The target was the protein annotated as RNA signal recognition particle 4.5S RNA.

Target sequence: MSYIDGFVIAVPTANKQKFIEHARHFDSLFIELGATRVIEAWGDDVPDGKVTDFSRAVQATAEETVAFSWVEWPDKATRHAGMKKMMEDPRMDPSTPGNPPMPFDGKRMIFGGFEPVVEVTA

Starting minibinder sequence: MSEAEKRRMVITFLRIIKFLGYDVPPVDEEGATAEELIAAARSTIKAIRSDPEYPVLSLFDFLVEMYSEVLYN

A model of the two together, with the target as the first chain:
Amino acid sequence: MSYIDGFVIAVPTANKQKFIEHARHFDSLFIELGATRVIEAWGDDVPDGKVTDFSRAVQATAEETVAFSWVEWPDKATRHAGMKKMMEDPRMDPSTPGNPPMPFDGKRMIFGGFEPVVEVTA
Amino acid sequence: MSEAEKRRMVITFLRIIKFLGYDVPPVDEEGATAEELIAAARSTIKAIRSDPEYPVLSLFDFLVEMYSEVLYN
């Protein structure tokens, strides 16, 4: 049964290209550690809600765009082993040469692990 | 886990949370022992969690959990 790590991120709209570069730099690490797919999706048609919405979830300002991102793993055990190895990887150290700066406020990023309960394919 | 591995992991943790935008007091990364760095990390975690604007669900809490073996064991 696959497993998903999900992210919702408020990213300054002006930083879209920096976000893409940052994501490309780090997303390959997930693949090396056993993830099967990583998606970074930039908000395009994200409706405002009266009770809640994606923007409220991360306190996005008018100058920010919501990114909706996820990492797909083959199973939960592979995800746990991969995450454990990730914390030992030198690329997690922000001072590692070549690591790009974080182009968003990390304190507002939300994150969680999810077990798929319904999967329908074409 | 060796003294050097513990030091590296705790230094990386502190650098990551600082990079995320949290207030991390300076530490002597070159001179501090693993025990001193762990104590600094624990103190920093406590201070962050005491902030009345601390978000309930955040990447910070996940990182604390991922590093918990070195930080609290």

All structures and outcomes described here were predicted by a structural model and remain untested by experiment.

The first step substituted R to S at binder position 8 and F to W at position 19, both in helix 1, and left predicted binding about the same. Serine lost the hydrogen bond to the backbone of target E88, while tryptophan kept target P94 and M102 and exchanged P101 for H22 and M92. The starting design remained the running best.

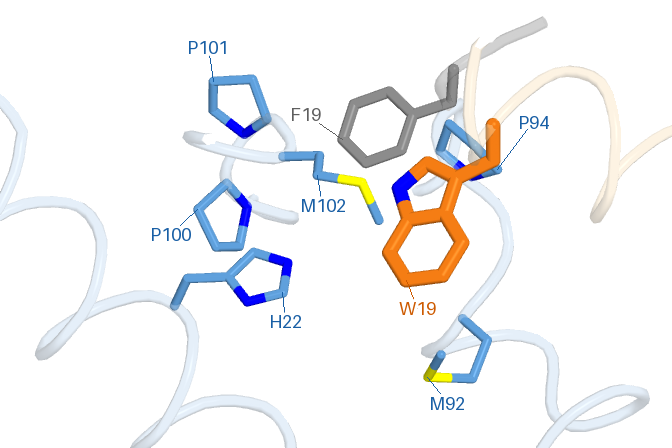
F to W at position 19 near target H22, M92, P94 and M102, with the old side chain gray, the new orange and target residues blue. Throughout, dashed lines are the polar contacts of just the one model drawn; the text counts only contacts that most of the models share.

Substituting F to W at position 62, in helix 3, made little difference to expected affinity and was not kept. The larger ring still lay against target M83 and F111, reaching M87 instead of R79.

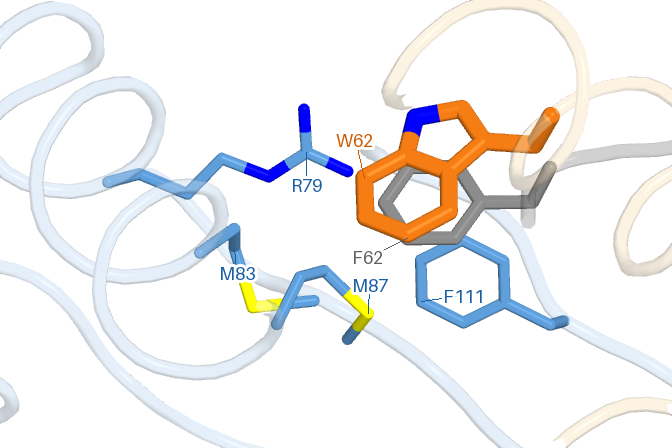
F to W at position 62, with target R79, M83, M87 and F111.

With R to M at position 15 and L to E at position 20, the modelled interface deteriorated. The variant could not be placed reliably and was discarded. Binder R15 had formed a salt bridge with target D93, and L20 had rested on target M102 and G106, so either removing a paired charge or adding one at a nonpolar contact may have been responsible.

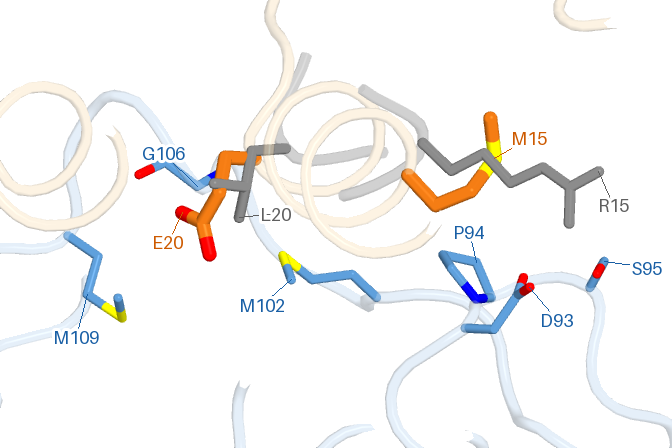
R to M at position 15 and L to E at position 20, with target D93, S95, M102 and G106.

Next, Y to I at loop position 22 and F to Y at position 62 left expected affinity essentially unchanged, and neither was retained. Isoleucine lost the contact with target K107, while the new tyrosine held target M83 and F111 but not R79.

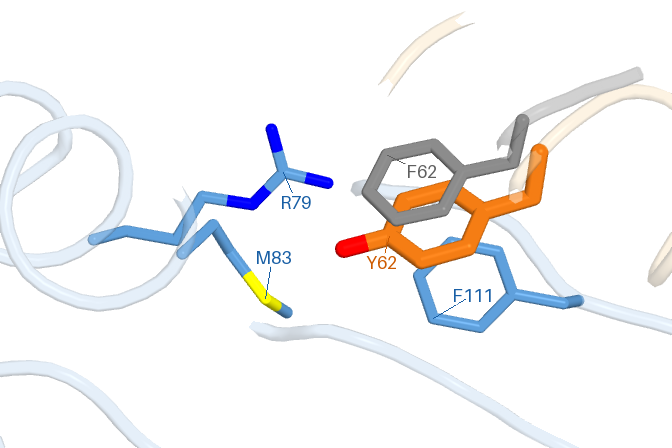
F to Y at position 62, beside target R79, M83 and F111.

Combining I to E at position 16 with F to L at position 62 was predicted to weaken binding, and the pair was dropped. No dependable binding geometry emerged. Glutamate plausibly suited the nonpolar target M92 and P94 less well than isoleucine had, although losing the ring at binder position 62 could also have mattered.

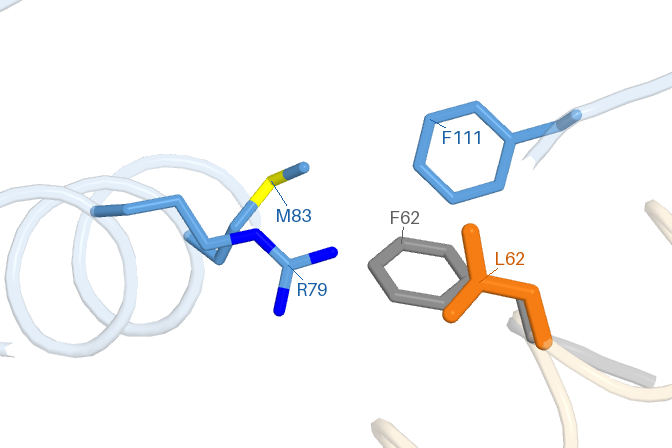
F to L at position 62, with target R79, M83 and F111.

After F to E at position 19 and L to Y at position 59, the modelled interface improved greatly, giving a new running best. Glutamate gave up target P101 but stayed against P94 and M102, adding a hydrogen bond to the M102 backbone that a phenyl ring cannot make. In helix 3, tyrosine met target M109 and F111 as leucine had, with a broader, aromatic surface. The two contributions could not be separated.

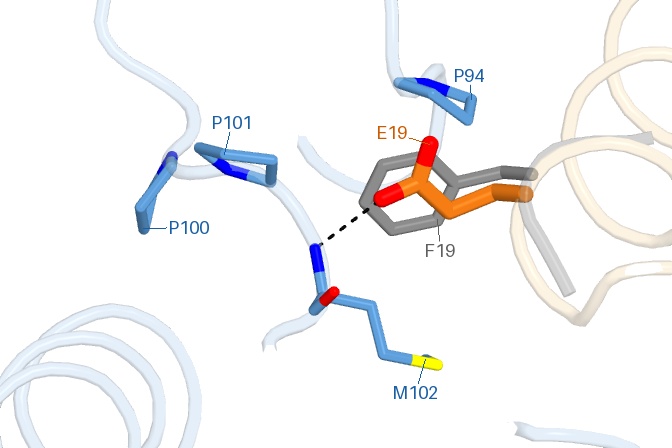
F to E at position 19, with target P94, P100, P101 and M102.

On this background, F to H at position 62 was expected to enhance affinity and was carried forward. Histidine retained target M83 and F111 but lost R79. Elsewhere, binder V56 gained target I110 and binder Y59 gained target F7, while binder M66 left target K84. The smaller ring may have let this region settle more favorably.

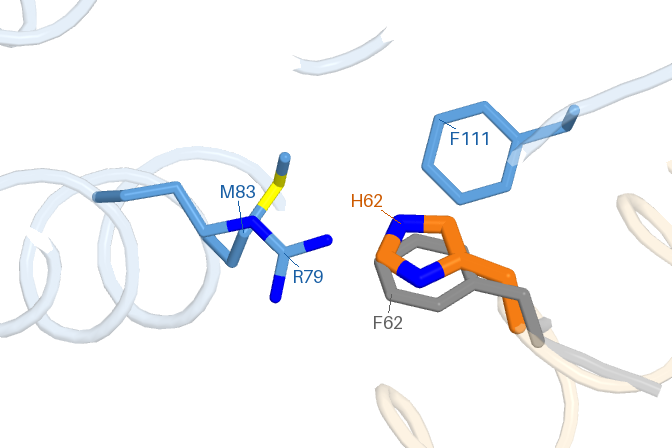
F to H at position 62, near target R79, M83 and F111.

The substitutions E to K at position 19 and Y to L at position 59 were predicted to weaken binding sharply and were rejected. Lysine touched target P94 and M102 without the backbone hydrogen bond, and leucine fell short of target F7. Binder Y54, V56 and S58 also lost interactions, suggesting a wider loosening around the start of helix 3.

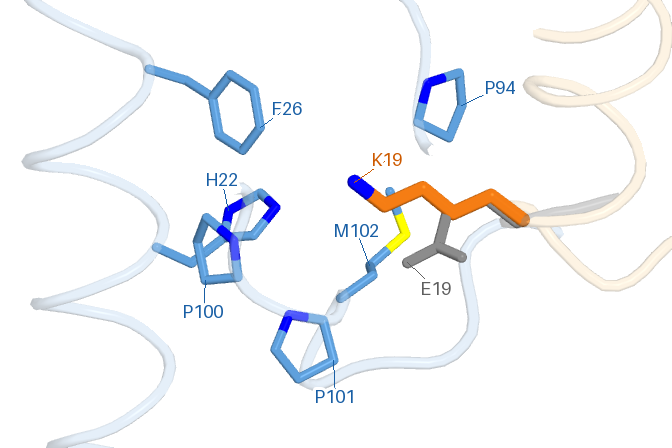
E to K at position 19, with target H22, F26, P94 and M102.

Pairing E to K at position 19 with Y to R at loop position 54 was expected to reduce affinity, so the running best stood. The hydrogen bond to target M102 again disappeared, and arginine lost tyrosine's contact with target K107, perhaps through charge repulsion. This milder decline suggested that removing binder Y59 had contributed to the preceding one.

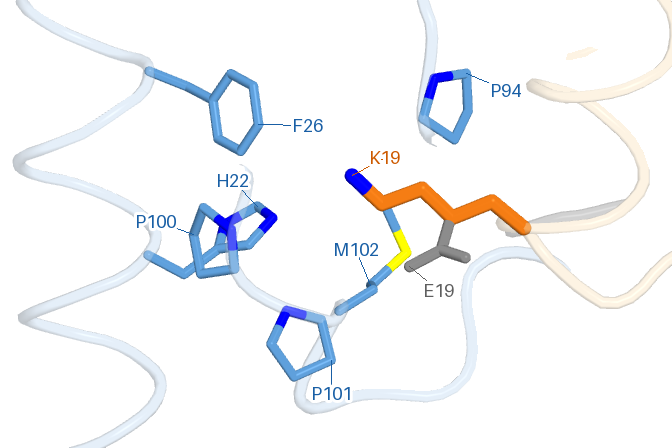
E to K at position 19, among target P94, P100, P101 and M102.

With Y to E at position 59 alone, the modelled interface deteriorated severely, and tyrosine was kept. Glutamate still met target M109 and F111 but lost F7, while other binder residues lost contact with target I110 and M83. A carboxylate was probably a poor match for this hydrophobic strand surface.

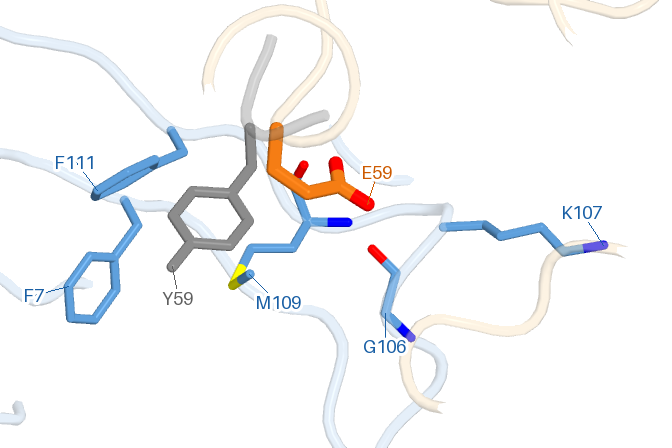
Y to E at position 59, with target F7, M109 and F111.

Substituting R to N at position 8 had no appreciable effect on predicted binding and was not adopted. In the running best, arginine only grazed target M87 and E88, so little was lost when asparagine made no lasting contact.

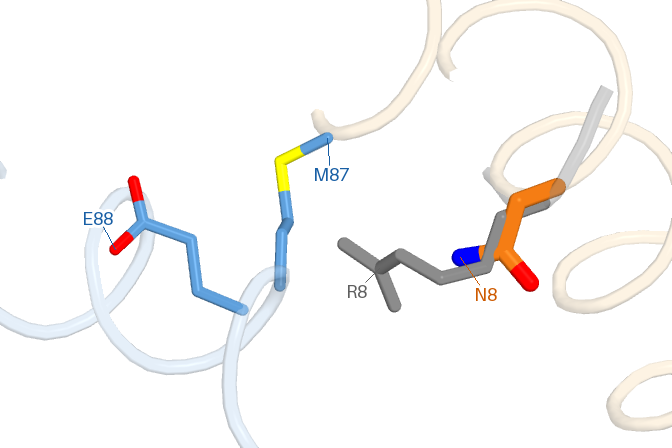
R to N at position 8, beside target M87 and E88.

Two loop substitutions, G to N at position 21 and V to A at position 56, left the modelled interface about as good as before and were set aside. Glycine had brushed target K107, whereas asparagine hydrogen-bonded to target D105. Alanine reduced valine's contact with target I110 to a glancing one, so a gain and a loss may have cancelled.

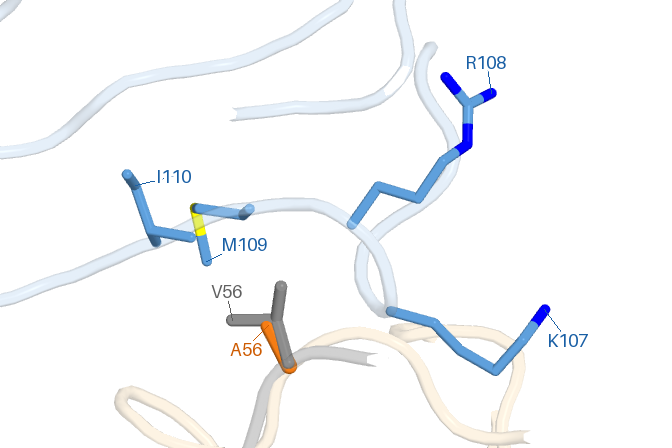
V to A at position 56, with target K107, R108, M109 and I110.

Together, Y to D at position 22 and V to Y at position 56 were expected to reduce affinity substantially, and both were discarded. Aspartate preserved the contact with target K107, but the new tyrosine lost target I110 and found no other partner. Its bulk may have been unsuitable, although the aspartate could have shared the cost.

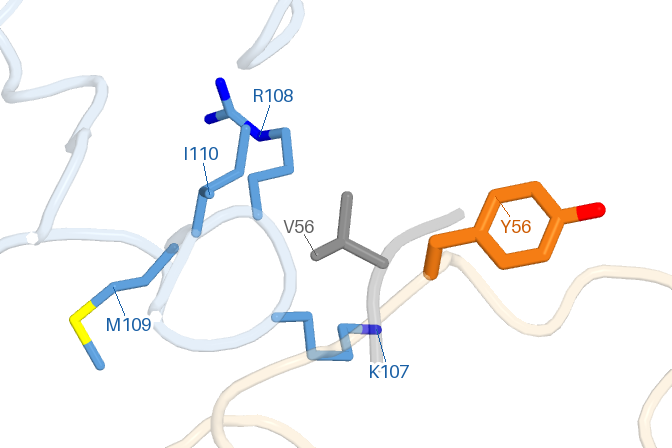
V to Y at position 56, near target K107, R108, M109 and I110.

On its own, G to Y at position 21 was predicted to weaken binding markedly and was not kept. Tyrosine engaged target K107 more fully than glycine, but binder L20 lost its backbone hydrogen bond with target G106, and binder V56 left target I110. Since asparagine had been tolerated here, the large ring may have displaced the loop.

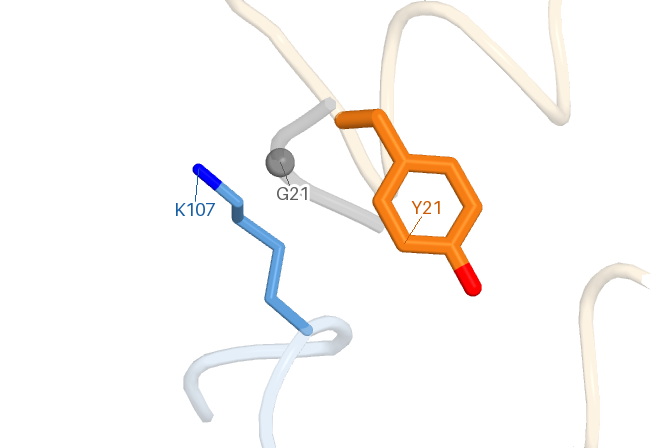
G to Y at position 21, beside target K107.

With M to F at position 9 and V to N at position 56, the modelled interface improved, and this variant became the running best. In helix 1, phenylalanine extended methionine's contact with target M87 to include E88. Asparagine exchanged valine's nonpolar contact with target I110 for a hydrogen bond to the backbone of target M109, and neighboring binder P55 gained target R108. Either substitution, or both, could have supplied the benefit.

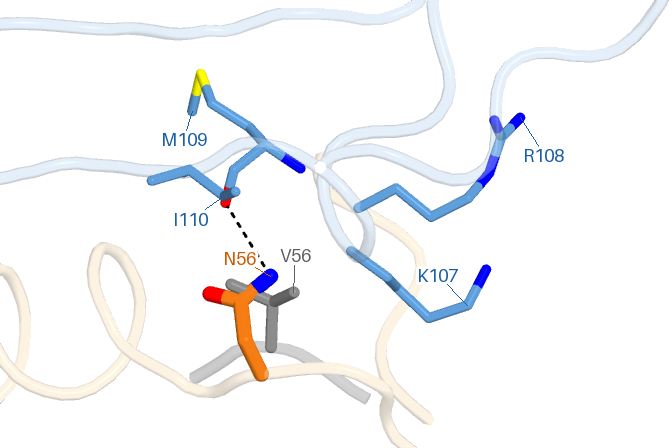
V to N at position 56, with target R108, M109 and I110.

Introducing E to Y at position 19 and S to Y at position 58 was expected to reduce affinity, and neither was retained. Binder Y19 replaced the hydrogen bond to target M102 with bonds to target H22 and the P100 backbone. In helix 3, binder Y58 still touched target F111 but lacked serine's bond to its backbone. The new interactions apparently did not repay those lost.

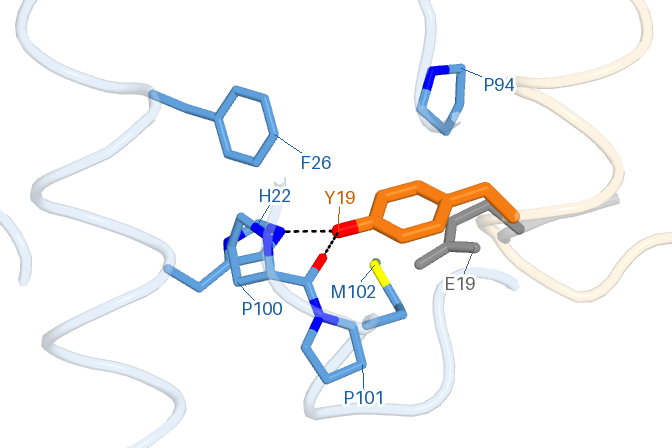
E to Y at position 19, with target H22, P94, P100 and M102.

The best design overall carried F9, E19, N56, Y59 and H62. Together these substitutions were predicted to strengthen binding greatly relative to the start, and the interface was modelled with confidence.

Final sequence: MSEAEKRRFVITFLRIIKELGYDVPPVDEEGATAEELIAAARSTIKAIRSDPEYPNLSYFDHLVEMYSEVLYN

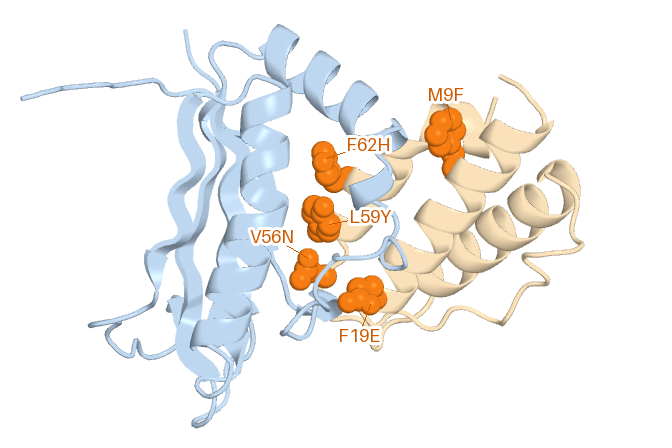
The whole final complex, with the target pale blue, the binder pale orange and side chains that differ from the start as orange spheres.

Overall, the predictions favored a binder that covered the target's methionine-rich surface while hydrogen-bonding to its exposed backbone. In helix 1, this meant nonpolar F9, I16 and L20 against target M87, M92 and M102, respectively, with binder R15 pairing with target D93 and binder E19 accepting a bond from the target M102 backbone. Along the target strand, the predictions favored small polar side chains at binder positions 56 and 58, bonded to the backbone of target M109 and F111, and tyrosine at position 59 against target F7, M109 and F111. Binder position 62 tolerated several rings against target M83 and F111, with compact histidine preferred, while position 8 was permissive.

The clearest things to avoid were glutamate at binder position 59 and a bulky ring at position 21. Paired substitutions also argued, less directly, against acidic residues at positions 16, 20 and 22, lysine or tyrosine at position 19, tyrosine at positions 56 and 58, and the loss of binder R15 or Y54.